Target, a YlxR domain-containing protein from Propionibacteriales: MDSLLGDTRHEDGPVRTCVGCRQRATKRELLRVVARSDSDDQDASWSVEPDPTGSAAGRGAHLHPTDTCLALAERSRAFARALRHDVRGRGVLRLDRLREHLAARTTTN

Starting binder, a nanobody (VHH) numbered sequentially along its chain: QVQLQESGGGLVQAGGSLRLSCAASGSTVSSNVMTWYRQAPGKQREWVATMLVDGELSYASSVEGRFTLSRDNAKNTVYLQMNSLKPEDTAVYYCNLVKGVTEYWGQGTQVTVSS

The two are predicted to dock like this:
């Protein structure tokens, strides 16, 4: 147990890459997202769901919680690629819930 | 402190071209994500184009094929070449630098496209 000064999180913790801007950042700075189906896995509507606690099962991707990085990820189809949705289906990943989540963060700031 | 200065705006007839510049100080354009936004009167700010650190480019569908980003690292400057301009491209164009979760903005440069 490395308890150098009590809280031993090393310099902002683990690092991930933002799927929008592709810059490295700590997980603390990034929002984890997952793909979620609304129903059975046949013709289901899929959406990118925010996972702010990091506890959701499945493959995740990380994103700066900014409008710029959301726009970048959407235009590059980064969510489908990072969440392996291209392999499972050709459908559009809906971003409604992620957009709502980001809007709520801006409002509560 | 990061500062961004846009220039190159002006009045141009439809079908014409302009090149916008965004000169940065206090941080380097090659180390950060550089973005152009625009805002027309009475509308929300709209994403236009982004250059990632590795030089990869991404464009809004409304401008793809007409606008081109480029960078001059020695001058610490990003350019937006705008061709085949339309009246709907009329807006104040803002340069944006993203460093972590912080966004830095220039003051904007007016582009007016007359029909």

The site on the target comprises Gly20, Cys21, His64 and Thr66 in loops, Arg22 and Gln23 in a strand, and Thr68, Cys69, Leu72, Arg75, Ser76 and Arg81 in helices. All structures and binding effects described here are computed, and none is measured. Each step makes substitutions in the reference, the best design up to that point.

## Step 1: positions 58 and 100

With asparagine in place of Ser58 (CDR2) and leucine in place of Gly100 (CDR3), the nanobody is expected to be a weaker binder. In the reference, Ser58 grazes the target's Leu72 and Arg75, and the Gly100 backbone hydrogen-bonds to the target's His64. The variant has no reliable pose, so any effect of leucine on that bond is unknown.

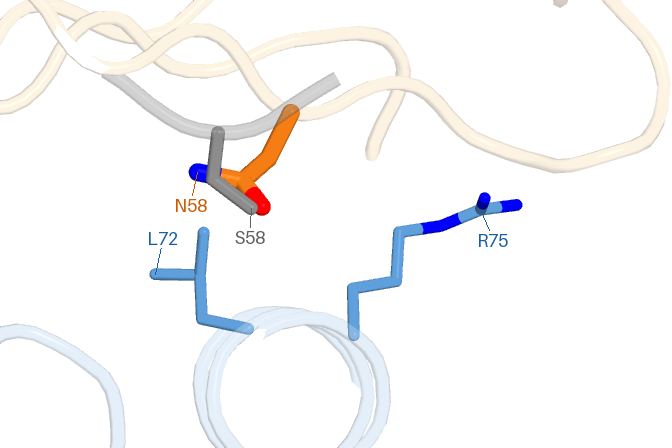
Asparagine in place of Ser58 near the target's Leu72 and Arg75, with the old side chain gray, the new one orange and target residues blue. Here and below, any dashes link polar atoms that lie close in one sampled model; the text goes by what most predictions agree on, which may be fewer bonds.

## Step 2: positions 52, 56 and 58

Isoleucine in place of Leu52, isoleucine in place of Glu56 and valine in place of Ser58, all in CDR2, are expected to weaken binding. Leu52 rests against the target's Cys21 and Leu72, and Glu56 forms a salt bridge with its Arg22. Isoleucine cannot supply that charge, which may matter, but the modelled complex is too uncertain to tell.

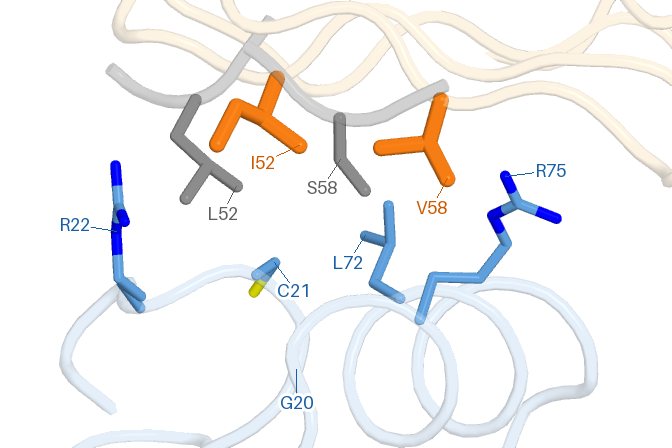
Isoleucine in place of Leu52 and valine in place of Ser58, with the target's Cys21, Arg22, Leu72 and Arg75.

## Step 3: positions 50 and 100

Valine in place of Thr50 (CDR2) and phenylalanine in place of Gly100 give what is expected to be a weaker binder. Valine removes a hydroxyl beside the target's Leu72, while phenylalanine adds a ring where the binder's backbone meets the target's His64. Crowding is plausible, though no dependable pose is available to show it.

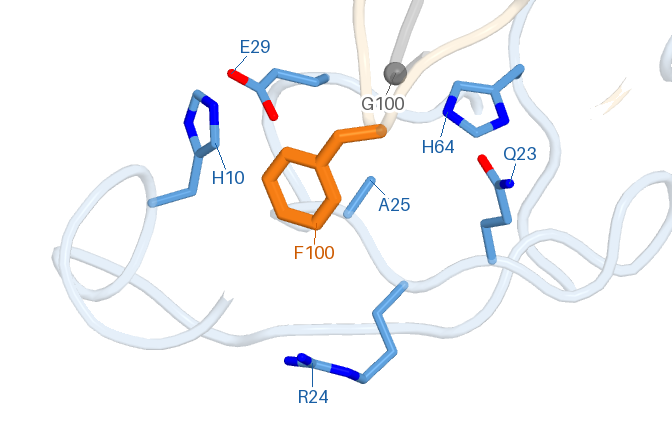
Phenylalanine in place of Gly100, with target residues including Gln23, Glu29 and His64.

## Step 4: positions 50, 52 and 59

Weaker binding is expected from isoleucine in place of Thr50, valine in place of Leu52 and lysine in place of Tyr59. The first two reshape the CDR2 surface covering the target's Leu72, and the third puts a positive charge where tyrosine brushes the target's Arg75. The variant cannot be placed with confidence, and the three effects cannot be separated.

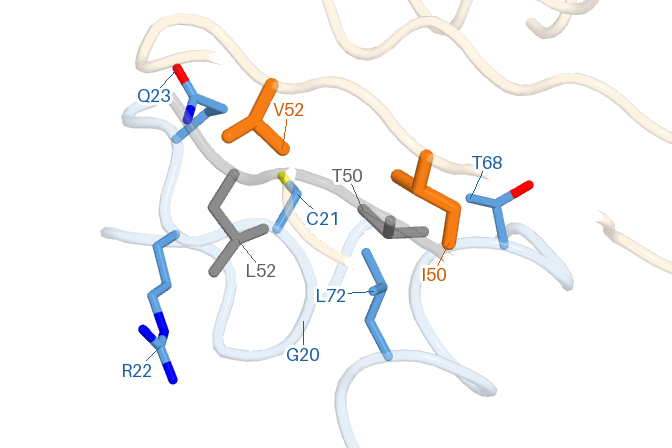
Valine in place of Leu52 and isoleucine in place of Thr50, with target residues including Cys21, Thr68 and Leu72.

## Step 5: position 50

Lysine in place of Thr50 is expected to make a weaker binder. Threonine lies against the target's nonpolar Leu72, and a long, charged side chain probably fits poorly there, although the variant's pose is unresolved. The starting design remains the reference.

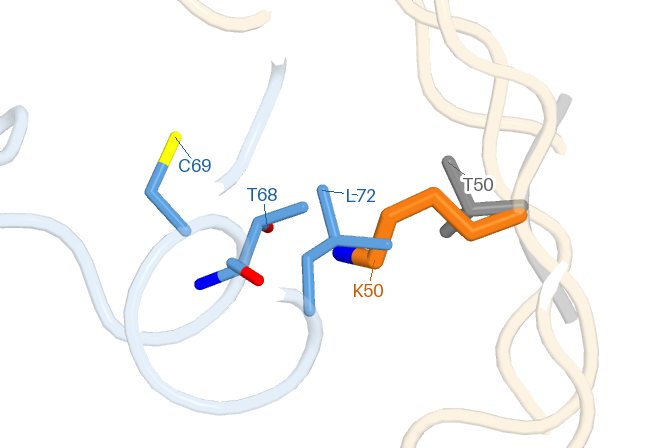
Lysine in place of Thr50, laid onto the reference pose, with the target's Thr68, Cys69 and Leu72.

## Step 6: positions 31, 33 and 53

With glutamate in place of Ser31 and proline in place of Val33 (both CDR1), plus proline in place of Val53 (CDR2), the design is expected to be a stronger binder. The contacts do not explain this. The valines touch the target's Cys21 and Gln23, respectively, whereas none of the new residues makes a steady contact. The binder's Asp54 also loses its salt bridge to Arg22, though its Val101 gains packing on the target's Pro65. Proline restricts the backbone and may steady the loops. All three substitutions are carried forward.

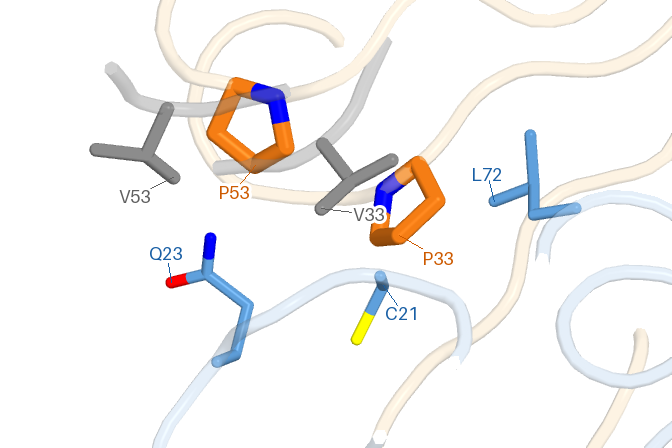
Prolines in place of Val33 and Val53, with the target's Cys21, Gln23 and Leu72.

## Step 7: position 98

Leucine in place of Val98 (CDR3) is expected to strengthen binding. Valine sits on the target's Thr68, while the longer leucine lightly touches its Cys21, His64, Thr66 and Cys69. The wider reach may help, but the contacts give no clear explanation: hydrogen bonds from the binder's Asn96 to Thr68 and from its Glu103 to the target's Asp67 backbone disappear, as does the Pro65 contact. Leu98 joins the reference.

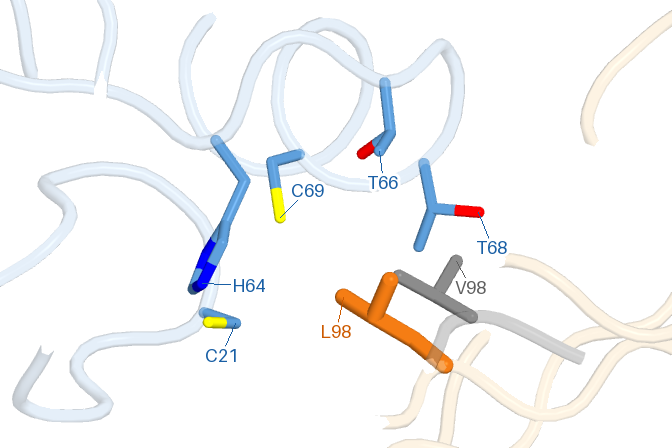
Leucine in place of Val98, with the target's Cys21, His64, Thr66, Thr68 and Cys69.

## Step 8: positions 28, 52 and 56

Aspartate in place of Thr28 (CDR1), phenylalanine in place of Leu52 and aspartate in place of Glu56 yield what is expected to be a stronger binder. Position 28 has no steady contact before or after. Where Leu52 meets the target's Cys21, the broader phenylalanine ring spans its Arg22, Leu72 and Ser76. Asp56 pairs with both Arg22 and Arg81, whereas glutamate pairs only with Arg22.

The pose also shifts. The binder's Pro53 settles against Arg22, its Ser58 hydrogen-bonds to the Arg75 backbone, and its Leu98 backbone bonds to Gln23. In the framework, Tyr37 gives up its hydrogen bonds to the target's Thr68, and Trp47 leaves the target's Ala71. The new CDR contacts appear to outweigh these losses, and this variant becomes the reference.

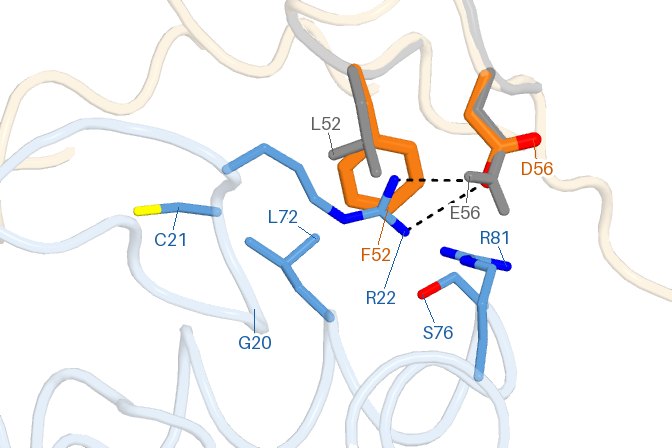
Phenylalanine in place of Leu52 and aspartate in place of Glu56, with the old binder laid onto the new pose and target residues including Arg22, Leu72, Ser76 and Arg81.

## Step 9: positions 53 and 99

A weaker binder is expected with valine in place of Pro53 and arginine in place of Lys99 (CDR3). Proline's packing on the target's Arg22 gives way to a marginal contact with Gln23. Arginine loses lysine's faint contact with Gln23, and the Leu98 backbone bond to that residue also goes. The hold on the target's strand seems to loosen, so the reference stands.

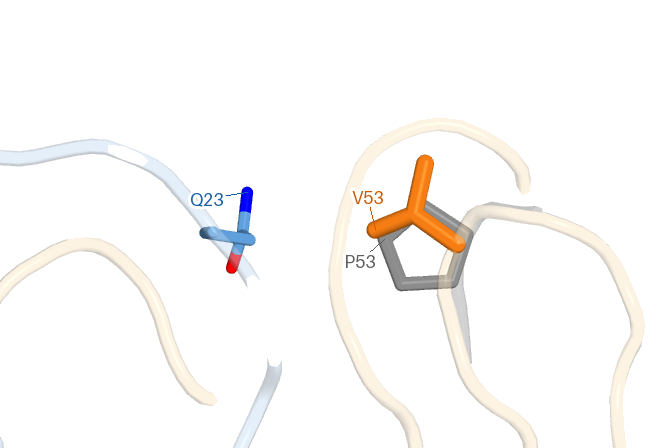
Valine in place of Pro53 near the target's Gln23, with the old binder laid onto the new pose.

## Step 10: positions 33, 58 and 98

With valine in place of Pro33, histidine in place of Ser58 and tryptophan in place of Leu98, the design is expected to be a much weaker binder. In the reference, Pro33 now packs against the target's Cys21, Gln23 and Leu72, and valine misses Gln23. Histidine touches the target's Ser76 but lacks serine's bond to the Arg75 backbone. Tryptophan covers the target's Cys21, Thr68 and Cys69, yet the backbone bond from position 98 to Gln23 is lost, along with the Glu103–Thr68 and Pro53–Arg22 contacts. New hydrogen bonds from CDR1 to Gln23 apparently do not compensate.

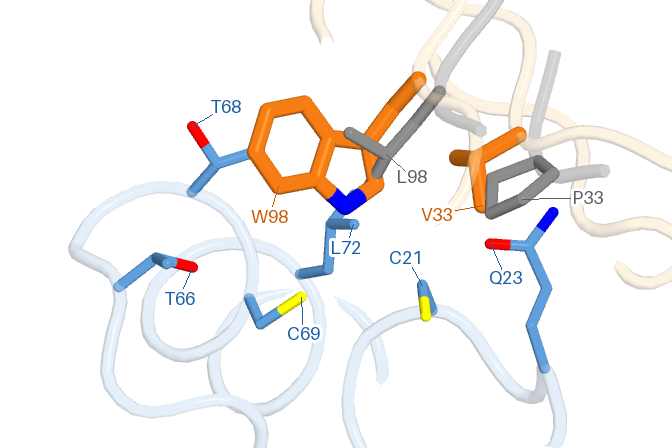
Tryptophan in place of Leu98 and valine in place of Pro33, with target residues including Cys21, Gln23, Thr68 and Leu72.

## Step 11: positions 52, 58 and 98

Leucine in place of Phe52, aspartate in place of Ser58 and phenylalanine in place of Leu98 are expected to weaken binding greatly. Leu52 retains the target's Arg22 but not Leu72 or Ser76, and Asp58 trades the Arg75 backbone bond for contact with Ser76. Phe98 keeps the Gln23 bond and packs more widely than leucine, while the binder's Val101 leaves His64. Extra packing at position 98 may be unable to offset the CDR2 losses, or the ring may itself be unfavorable.

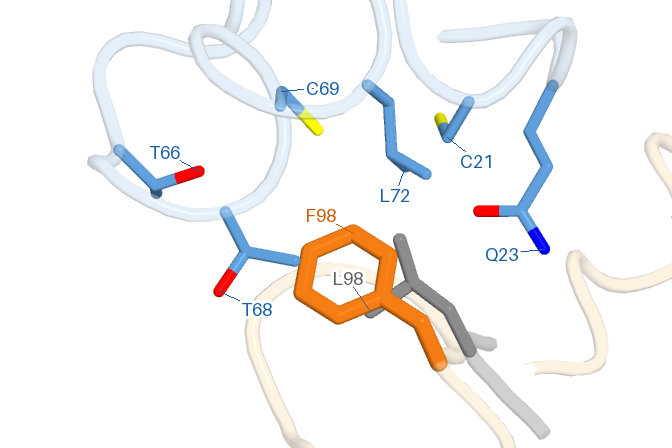
Phenylalanine in place of Leu98, with target residues including Cys21, Gln23, Thr68, Cys69 and Leu72.

## Step 12: positions 33, 50 and 58

Much weaker binding is expected from valine in place of Pro33, serine in place of Thr50 and glycine in place of Ser58. Valine keeps only Cys21 among proline's target partners, Ser50 skims Leu72 as threonine does, and glycine has no hydroxyl to offer the Arg75 backbone. The pose moves, restoring the framework contacts given up in step 8. Meanwhile, the binder's Phe52 leaves Ser76, and its Pro53 and Asp54 lose their packing and salt bridge with Arg22.

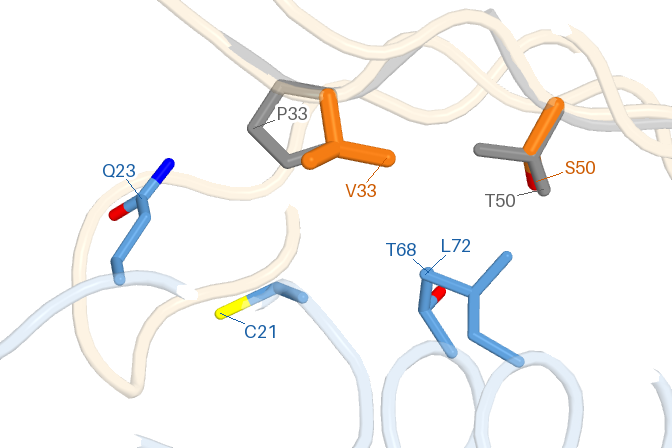
Valine in place of Pro33 and serine in place of Thr50, with the old binder laid onto the new pose and the target's Cys21, Gln23, Thr68 and Leu72.

## Step 13: positions 52, 98 and 100

Methionine in place of Phe52, proline in place of Leu98 and alanine in place of Gly100 are expected to make a far weaker binder. Methionine removes the ring that spans the target's Arg22, Leu72 and Ser76. The backbones of Leu98 and Gly100 both hydrogen-bond to the target's Gln23 in the reference, and the replacements, especially proline, could distort that stretch. No trustworthy pose emerges to test this.

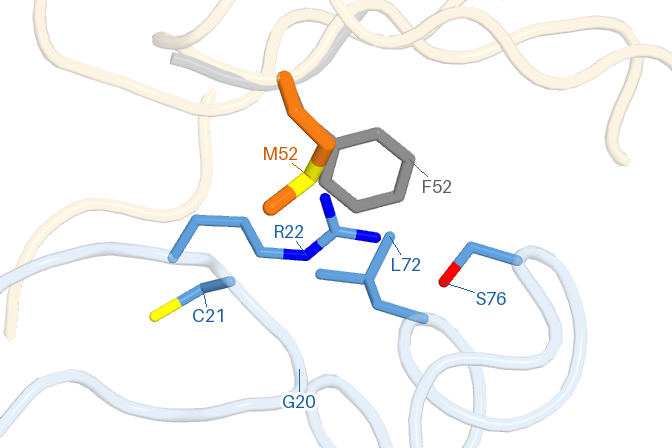
Methionine in place of Phe52, laid onto the reference pose, with target residues including Arg22, Leu72 and Ser76.

## Step 14: position 53

With valine in place of Pro53 alone, the nanobody is expected to be a much weaker binder. As in step 9, packing on the target's Arg22 is replaced by a glancing contact with Gln23. The pose shifts and the earlier framework contacts return, while the binder's Pro33 leaves Cys21, Phe52 leaves Ser76, and Ser58 loses its Arg75 bond. Proline therefore seems to support contacts well beyond its own.

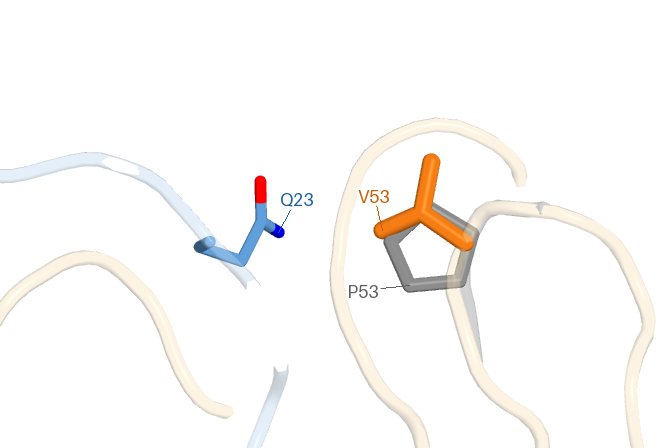
Valine in place of Pro53 beside the target's Gln23, with the old binder laid onto the new pose.

## Step 15: position 56

Glutamate in place of Asp56 is expected to give a far weaker binder. The charge is unchanged, but the longer side chain pairs only with the target's Arg22 and loses Arg81. The earlier framework contacts return as the pose moves, and the Pro33–Cys21, Phe52–Ser76 and Pro53–Arg22 contacts break. Aspartate's shorter reach probably suits pairing with both arginines. The step 8 design remains the reference.

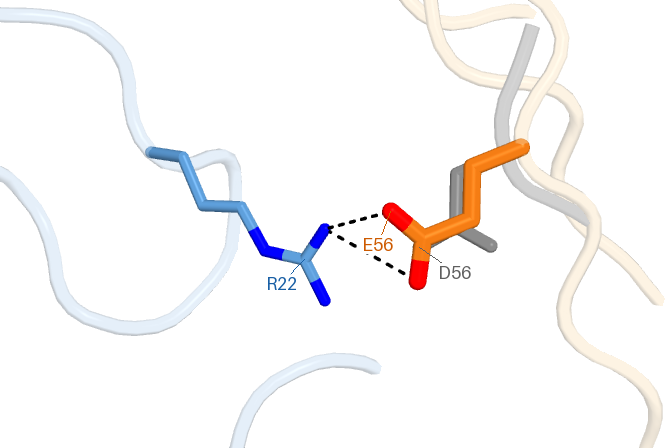
Glutamate in place of Asp56 near the target's Arg22, with the old binder laid onto the new pose.

## Step 16: positions 32 and 99

Serine in place of Asn32 (CDR1) and arginine in place of Lys99 produce what is expected to be a stronger binder. Both positions only graze the target's Gln23 before and after, so the contacts leave the gain unexplained. Arg99 also appears in step 9 and is never tested alone, so neither substitution can take the credit. Both are kept.

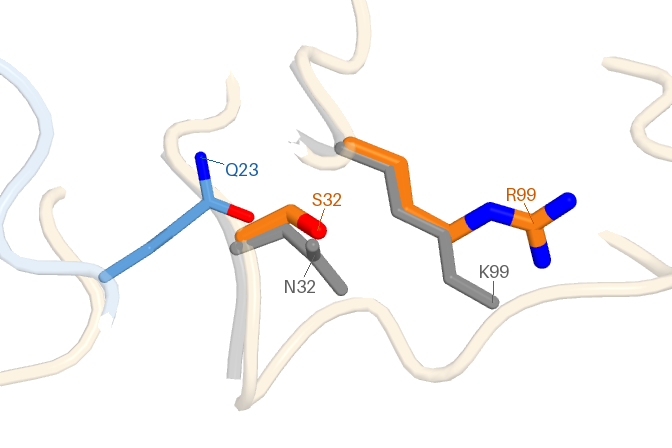
Serine in place of Asn32 and arginine in place of Lys99, with the target's Gln23.

## The final design

The best design combines steps 6, 7, 8 and 16. It is expected to be a far stronger binder than the starting nanobody, and its interface is modelled with confidence.

Final sequence: QVQLQESGGGLVQAGGSLRLSCAASGSDVSESPMTWYRQAPGKQREWVATMFPDGDLSYASSVEGRFTLSRDNAKNTVYLQMNSLKPEDTAVYYCNLLRGVTEYWGQGTQVTVSS

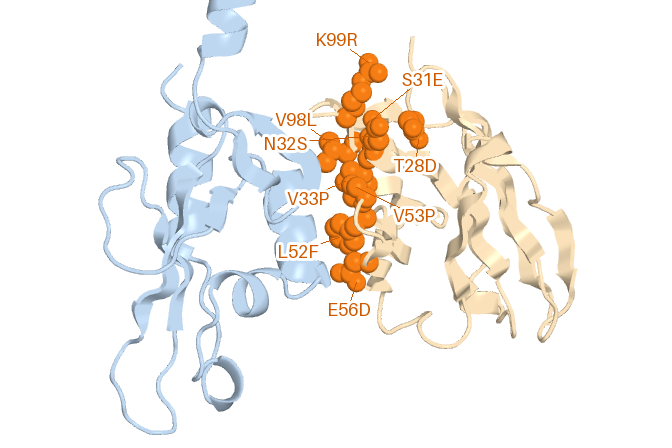
The whole final complex, with the target pale blue, the binder pale orange and side chains that differ from the start as orange spheres.

## What the predictions favor

The predictions favor a CDR2 that surrounds the target's Arg22, with phenylalanine at 52, proline at 53, and aspartates at 54 and 56, the last also pairing with Arg81. Single substitutions support Pro53 and Asp56 most directly. Phe52, Thr50 and Pro33 share the target's Leu72, while the small, polar Ser58 bonds to the Arg75 backbone and Trp47 packs against that arginine.

In CDR3, they favor leucine over valine at 98 and retain glycine at 100, with both backbones bonded to the target's Gln23. The binder's Val101 covers His64 and Thr66, and its Glu103 bonds to Thr68.

They argue against lysine at 50 and, in the later pose, valine at 53 or glutamate at 56. Aromatic residues or proline at 98, and every replacement of Ser58 or Gly100, occur only in designs predicted to bind more weakly, though always alongside other substitutions. Restoring the framework contacts with the target's Thr68 and Ala71 is not favored when it costs the CDR2 hold on Arg22 and Ser76.